Designing a minibinder against a DUF3795 domain-containing protein

This site asks a binder to cover aromatic and aliphatic side chains that lie among lysines, an arginine and acidic residues, so it must bury the oily groups while leaving the charges paired or in water. The target is a DUF3795 domain-containing protein from Candidatus Cloacimonas sp., possibly one domain of it, and the binder has 94 residues. All structures and binding outcomes here are computed predictions, with no measurement behind them.

Target sequence: MKKLISACGIDCSKCEAYIATINDDNDLRQKVAVEWSKRYQHQMSHAEINCNACQSEGIKFSWCAKCPIRACATAKGYRTCAECSDLPCDTNKFLYEVAPEALANLKELM

Starting binder sequence: SPQDPIYNMFDRILNKLREFGFDVNEIIASATKNPKAAAKAAEEYSPAEMFKIMYRAYKQVKKRAKKADGEEAEKLKKLIKKIKDFFYMFPHPQ

Modelled complex:
């Protein structure tokens, strides 16, 4: 599957919530809901698992909609942080410590 | 009405930091560049402020975890995982 690089560099094409949404796969939605309920100690139903990816105009998962990295890029008129001369910055440098592949993805867009 | 898991996760991590003896007020003050800052309700922070606070906390916990051994090291690694899980609530990686 072709990469779908988010504002921060995460590849949305690998996200099970995205995959479940584009395939309308309720079994996968249920799997994600169980996994995320346990991880975040918050009961979710499969009906909540909807995300069309960071860069789409469609519905995004509710937590992704509050992402401060996406909000910053959007406010500056950038599609991704690859367009920002301050990369990495105080808002996104945590991600590149824990998920360095996200920065590699942004560099591929250059 | 549904509770916001972002705020609940943020508060749980701050409470764990206090249990391990981290100075949460100092972490917040440093992260927000406000030397008089004290912990306030999670709803009063923007997501951007939460990120800065959790990144500062992450660095302090990692530093202590490198010096710890045995059960303390295992507990600190679990706290590191909780902080990483908080970051991943937003740009959720695979």
């Amino acid at each position: 599957m072709k990469k779908l690089i988010s504002a921060c560099g995460i590849d949305c094409s690998k996200c099970e919530a995205y995959i479940a949404t584009i395939n309308d796969d309720n079994d996968l939605r249920q799997k994600v809901a169980v996994e995320w309920s346990k991880r975040y100690q918050h009961q979710m139903s499969h009906a909540e698992i909807n995300c069309n990816a960071c860069q789409s105009e469609g519905i995004k998962f509710s937590w992704c909609a509050k992402c401060p990295i996406r909000a910053c890029a959007t406010a500056k008129g950038y599609r991704t942080c690859a367009e920002c001369s301050d990369l990495p910055c105080d808002t996104n440098k945590f991600l590149y410590e824990v998920a360095p592949e996200a920065l590699a993805n942004l560099k591929e867009l250059m | 009405s549904p509770q916001d898991p972002i705020y609940n996760m943020f508060d749980r991590i701050l409470n764990k930091l206090r249990e391990f003896g981290f100075d949460v007020n100092e972490i917040i003050a440093s992260a927000t560049k406000n030397p008089k800052a004290a912990a306030k309700a999670a709803e009063e922070y923007s997501p951007a402020e939460m990120f800065k606070i959790m990144y500062r906390a992450y660095k302090q916990v990692k530093k202590r975890a490198k010096k710890a051994d045995g059960e303390e090291a295992e507990k600190l690694k679990k706290l590191i995982k909780k902080i990483k899980d908080f970051f991943y609530m937003f740009p959720h990686p695979q």

The first design makes the replacement F51I in binder helix 3, where phenylalanine rests on target P68 and I69. With F51I, the binder is expected to bind more tightly. Isoleucine keeps target P68 and trades I69 for F94, suggesting that a compact, branched side chain fits better here than a ring. This becomes the working design.

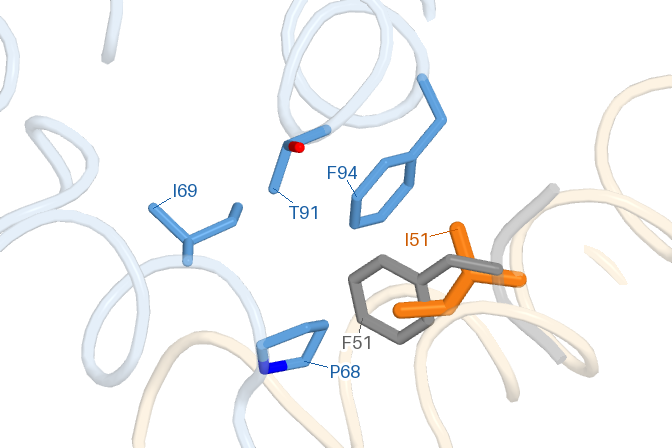
F51I beside target P68, I69, T91 and F94, with the old side chain gray, the new one orange and target residues blue. Dashes in these pictures mark polar contacts in a single prediction; the text counts only contacts that most of the models share.

I51V shortens the isoleucine lying against target P68 and F94. The variant's predicted affinity probably stays level with the working design. Valine reaches both residues, so the extra carbon seems dispensable, but the working design keeps I51.

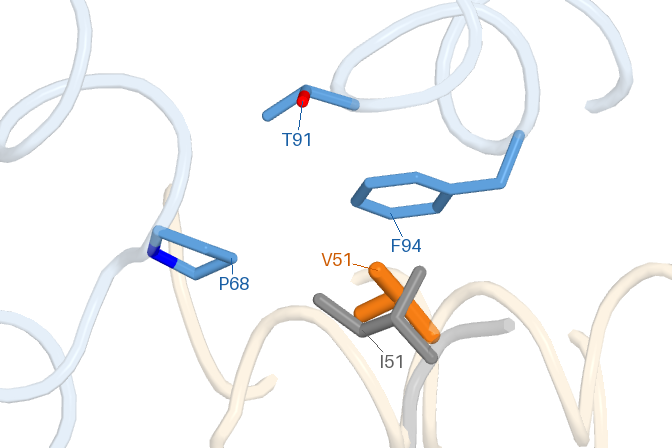
I51V with target P68, T91 and F94.

Y58R+K62E changes a helix 3 tyrosine resting on target V98 and a lysine grazing target E97. The prediction is greatly impaired binding. Binder R58 and K59 form salt bridges with target E97, while binder E62 has no lasting partner. Exposed ion pairs may not repay the lost ring packing, and the new acid may repel target E97.

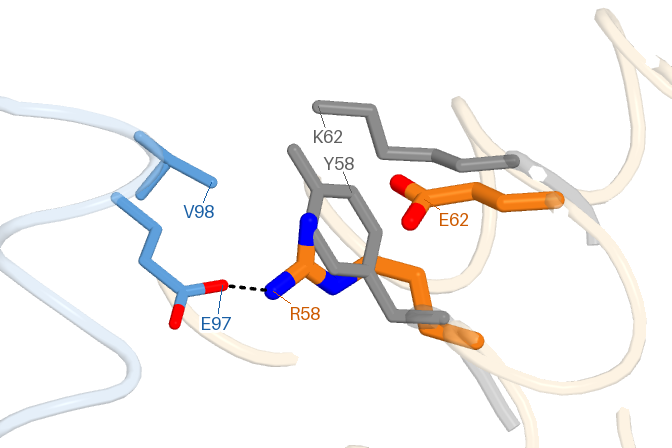
Y58R+K62E with target E97 and V98.

Y7E+P91K replaces a helix 1 tyrosine that brushes target K66 and a tail proline against target I10 and L95. The modelled complex appears as stable as that of the working design, which is retained. The glutamate makes no steady contact, and the lysine lies against target C8 and C67, perhaps supplying substitute packing through its carbon chain.

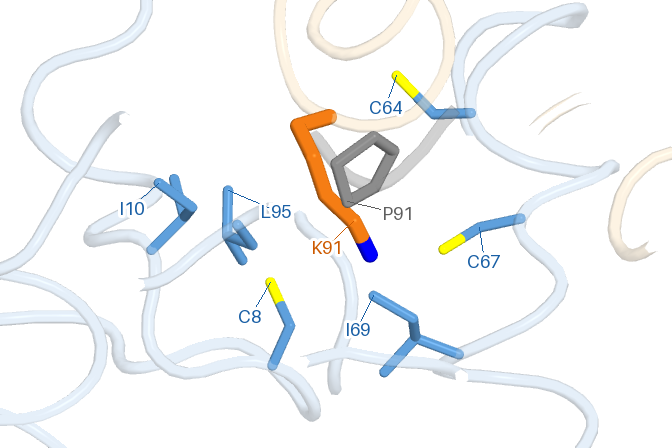
P91K with target C8, I10, C67 and L95.

The binder is next altered by Y58H+Q94W, at the tyrosine on target V98 and the terminal glutamine skimming target W36, R39 and Y40. Its predicted grip loosens. Histidine only grazes target E97, while the tryptophan makes a backbone hydrogen bond with target R39. Lost cover over target V98 is a plausible cause, though the two replacements cannot be separated.

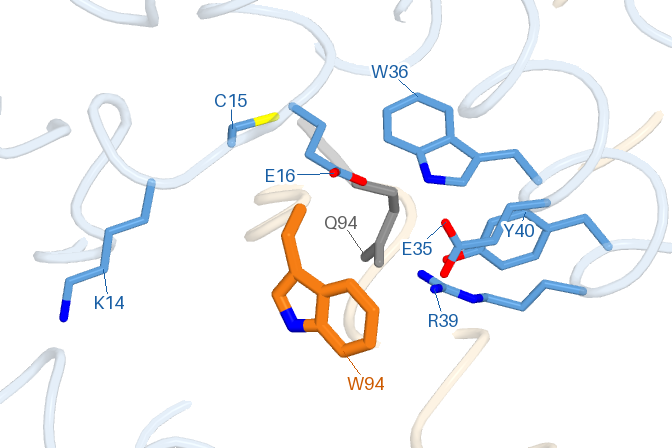
Q94W with target W36, R39 and Y40.

Y7H+A48Q changes residues in helices 1 and 3 that lightly touch target K66 and P68, respectively. The variant is predicted to perform on par with the working design and is not adopted. Glutamine settles against target P68 and histidine finds no steady partner, so these peripheral positions seem tolerant.

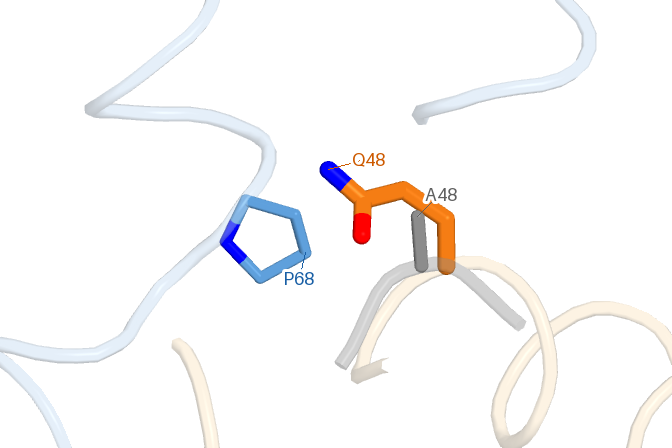
A48Q with target P68.

D85E+F90N alters a helix 4 aspartate, which lies against target R39 and Y40 with a backbone hydrogen bond to the latter, and a tail phenylalanine covering target K66, C67 and P68. With this pair, the binder is expected to bind far less tightly. Glutamate hardly reaches the aspartate's partners, and asparagine turns to hydrogen bond with target W63. Losing either the close fit or the aromatic cover could be responsible.

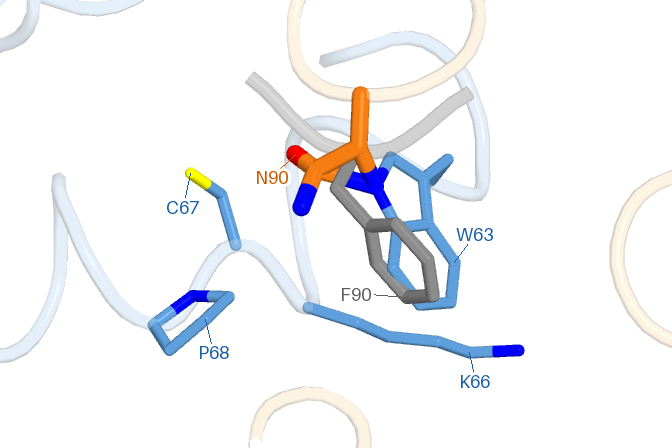
F90N with target W63, K66, C67 and P68.

P47Q+P91L replaces the helix 3 proline against target K66 and the tail proline against target I10 and L95. Computed affinity probably sinks below the working design. Glutamine meets target P68 and leucine meets target I69, F94 and L95, but binder D85 loses its backbone hydrogen bond and binder Y88 its packing against target V98 and A99. Helix 4 may be sitting less well.

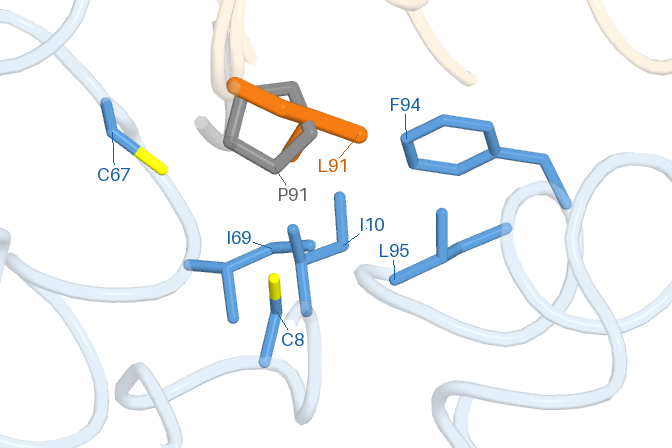
P91L with target I10, I69, F94 and L95.

Y55H changes the helix 3 tyrosine lying across target K93, F94 and E97. The prediction is essentially unaltered binding, and tyrosine stays. Histidine keeps those partners and hydrogen bonds to target E97, so a smaller polar ring apparently does the same job.

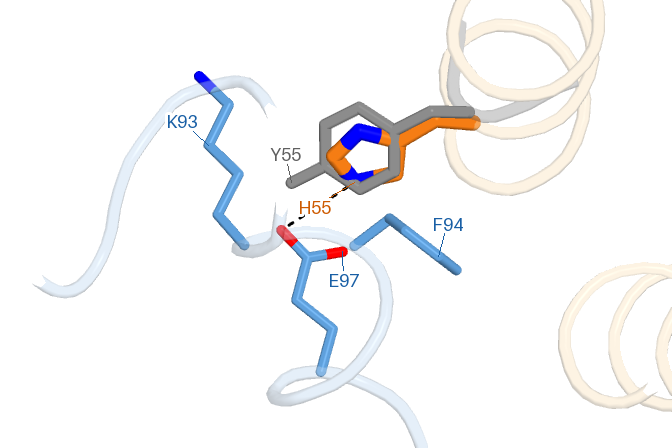
Y55H with target K93, F94 and E97.

Y55E+Y88A replaces that same tyrosine and another in helix 4, which contacts target V98 and A99 and hydrogen bonds to the valine's backbone. Carrying both, the modelled complex appears much less stable. Glutamate retains only target F94, and alanine merely brushes target Y40. Removing two rings probably uncovers much nonpolar surface, though the share of each is unknown.

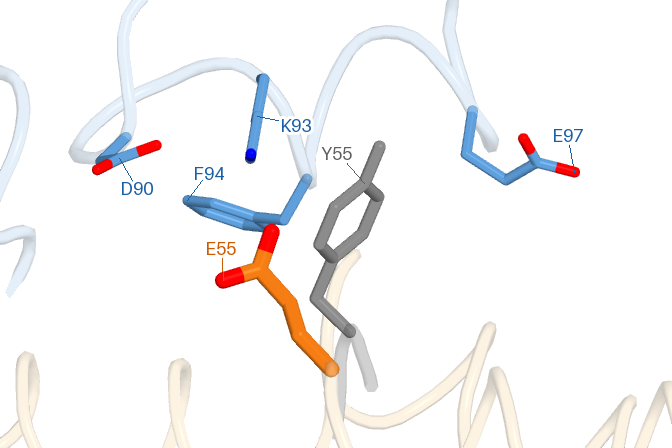
Y55E with target D90, K93, F94 and E97.

Y58G alters only the tyrosine resting on target V98. The binder's predicted grip is loosened. Glycine makes no lasting contact, and binder Y88 slips off target A99. Arginine and histidine also gave up the valine contact, which suggests that the tyrosine's packing matters, although glycine may weaken the helix as well.

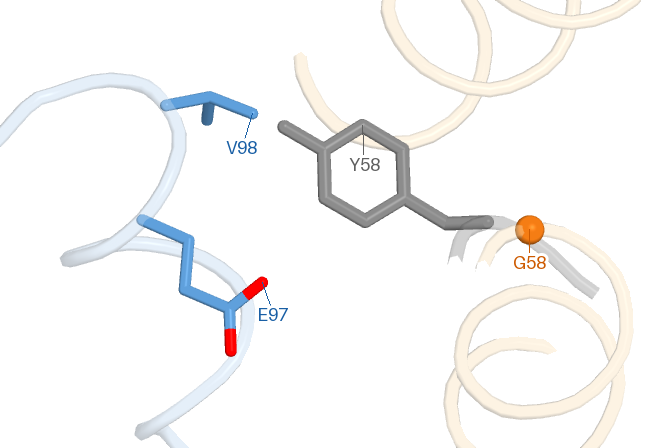
Y58G with target E97 and V98.

K84I+F87L changes two helix 4 residues, a lysine against target V98 and a phenylalanine against target F94 and V98. The variant is predicted to perform better than the working design. Isoleucine now covers target V98, and leucine target F94. Branched aliphatic groups may suit this oily patch better than a charge and a bulky ring, though neither replacement is tested alone. Both join F51I in the working design.

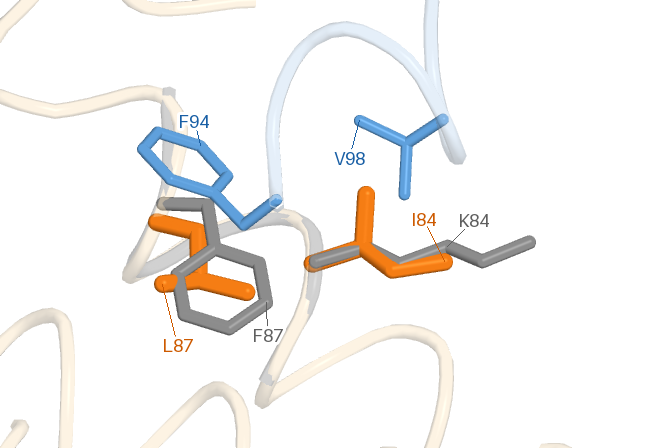
K84I+F87L with target F94 and V98.

I6R replaces the helix 1 isoleucine that sits on target W63. With I6R, the binder is expected to bind far less tightly. Arginine leaves the tryptophan for target K66, whose salt bridge to binder D4 disappears. The likely cost is lost hydrophobic packing together with a positive charge placed beside another.

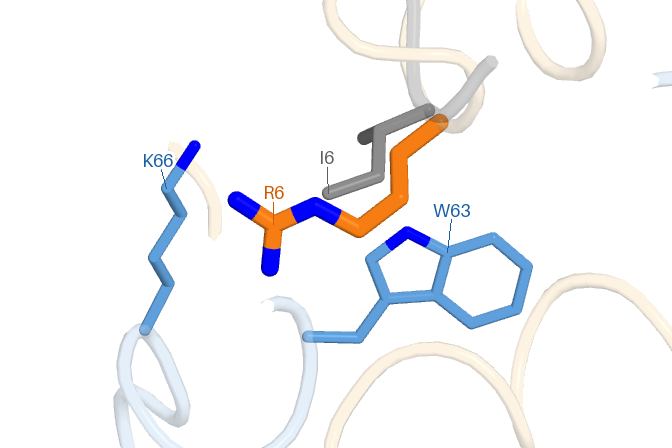
I6R with target W63 and K66.

R12I+Y55F changes a helix 1 arginine that hydrogen bonds to target Q41 and the Y40 backbone, and the tyrosine on target K93 and F94, now hydrogen bonded to target E97. Predicted affinity probably falls below the working design. Isoleucine scarcely reaches target Q41, and phenylalanine lies against target F94 and E97. Neither side chain can hydrogen bond, which may explain the decline.

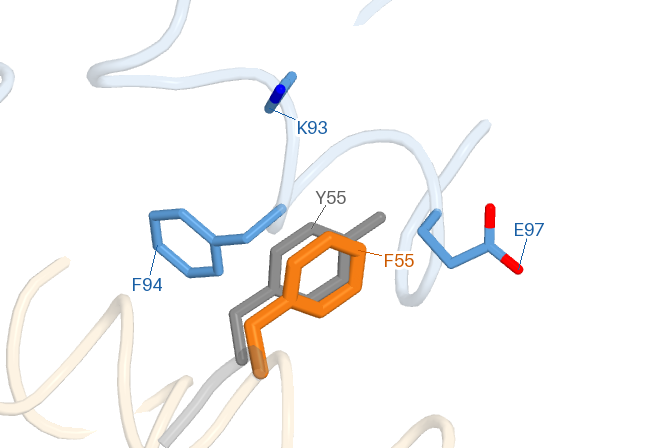
Y55F with target K93, F94 and E97.

I6R+D85N replaces the isoleucine on target W63 and the aspartate against target R39 and Y40. The prediction is severely impaired binding. Arginine again moves to target K66, while asparagine keeps the aspartate's packing without its backbone hydrogen bond. Since I6R alone is already very costly, this says little about D85N.

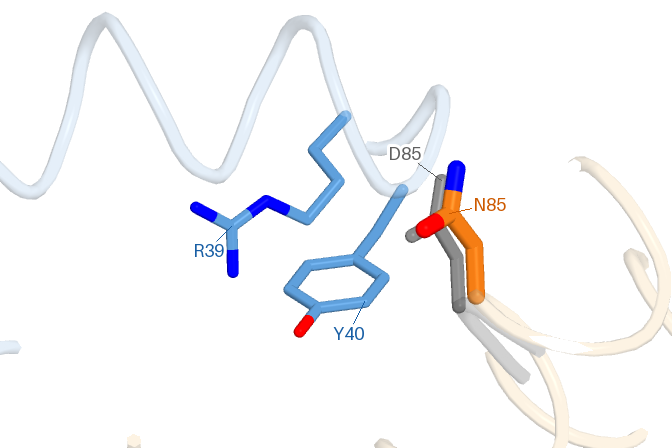
D85N with target R39 and Y40.

P47Q by itself changes the helix 3 proline, which now rests on target P68. The modelled complex appears far less stable than that of the working design. Glutamine contacts target K66 instead. That modest shift hardly explains the size of the loss, but the direction agrees with P47Q+P91L.

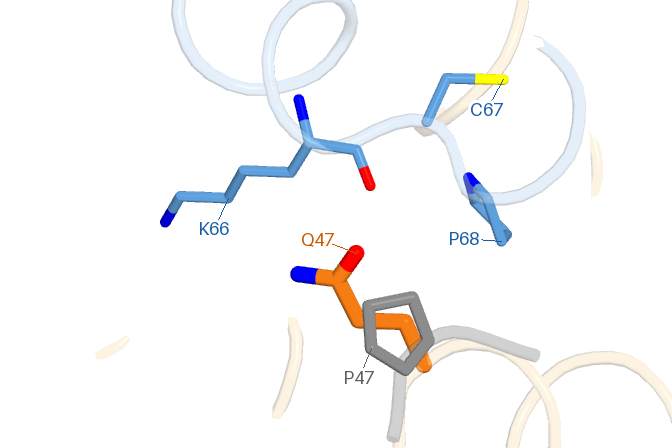
P47Q with target K66, C67 and P68.

P47L puts leucine in place of the same proline on target P68. The predicted grip is greatly loosened. Leucine touches both target K66 and P68, while binder F90 and A48 lose their respective contacts with them. Nonpolar contact alone seems insufficient, and proline's compact shape or rigid backbone may be what counts.

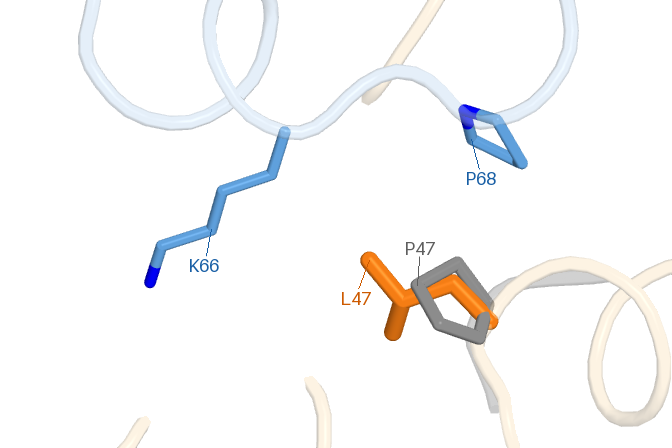
P47L with target K66 and P68.

P5I replaces the helix 1 proline nestled against target H42 and W63. The variant is predicted to perform far worse than the working design. Isoleucine keeps both partners, but the binder's N-terminal contacts rearrange and its D4 loses the salt bridge to target K66. Proline may hold this segment in position.

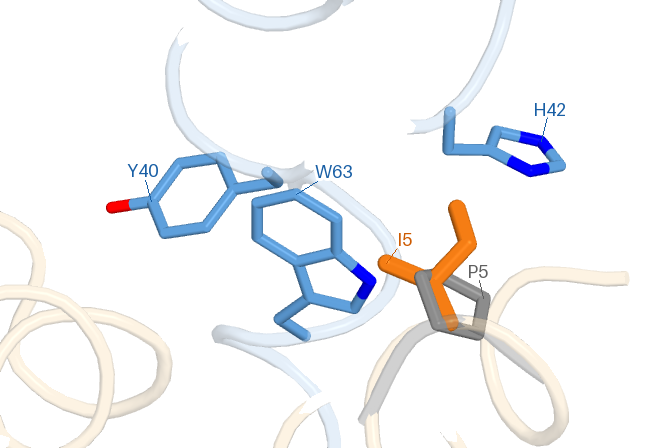
P5I with target Y40, H42 and W63.

P5R+L87M changes that proline on target H42 and W63 along with the leucine on target F94. With both, the binder is expected to bind much less tightly. Methionine keeps the leucine's partner. Arginine leaves target W63 and gains target M44, a hydrogen bond to the Q43 backbone and a salt bridge with E48. Binder D4 loses its salt bridge as it does with P5I, again suggesting a positioning role for proline.

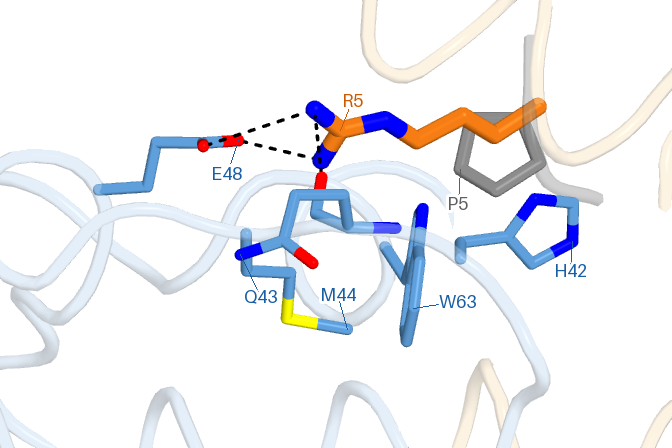
P5R with target H42, Q43, M44, E48 and W63.

The best design overall carries F51I+K84I+F87L and is predicted to bind far better than the starting binder.

Final binder sequence: SPQDPIYNMFDRILNKLREFGFDVNEIIASATKNPKAAAKAAEEYSPAEMIKIMYRAYKQVKKRAKKADGEEAEKLKKLIKKIIDFLYMFPHPQ

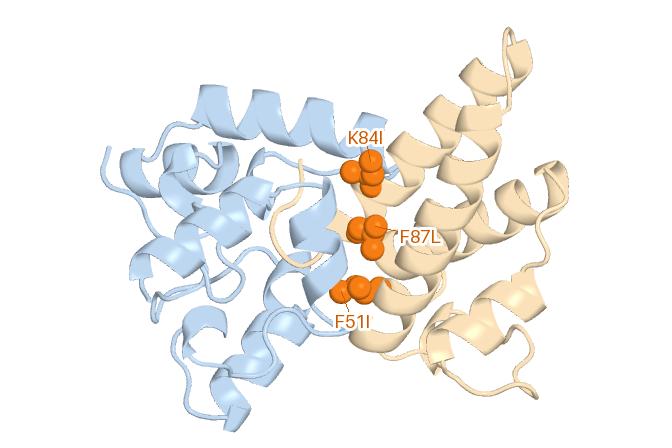
The final complex, with the target pale blue, the binder pale orange and the side chains from F51I+K84I+F87L as orange spheres.

The predictions favor compact aliphatic side chains over target P68, F94 and V98: isoleucine or valine at binder position 51, and isoleucine at 84 together with leucine at 87. They also favor keeping the binder's prolines at 5 and 47, its isoleucine at 6 against target W63, its tyrosine at 58, and a ring that can hydrogen bond at 55. Binder R12, D85, Y88 and F90 look worth preserving for their hydrogen bonds or aromatic cover, though that evidence comes only from paired replacements. Binder positions 7 and 48 appear more forgiving.

The changes to avoid are replacing either helix proline, even with a nonpolar residue, stripping the binder's rings from the edge of the patch around target F94 and V98, and putting arginine where a nonpolar side chain covers the target. In these predictions, new salt bridges do not rescue designs that give up such packing.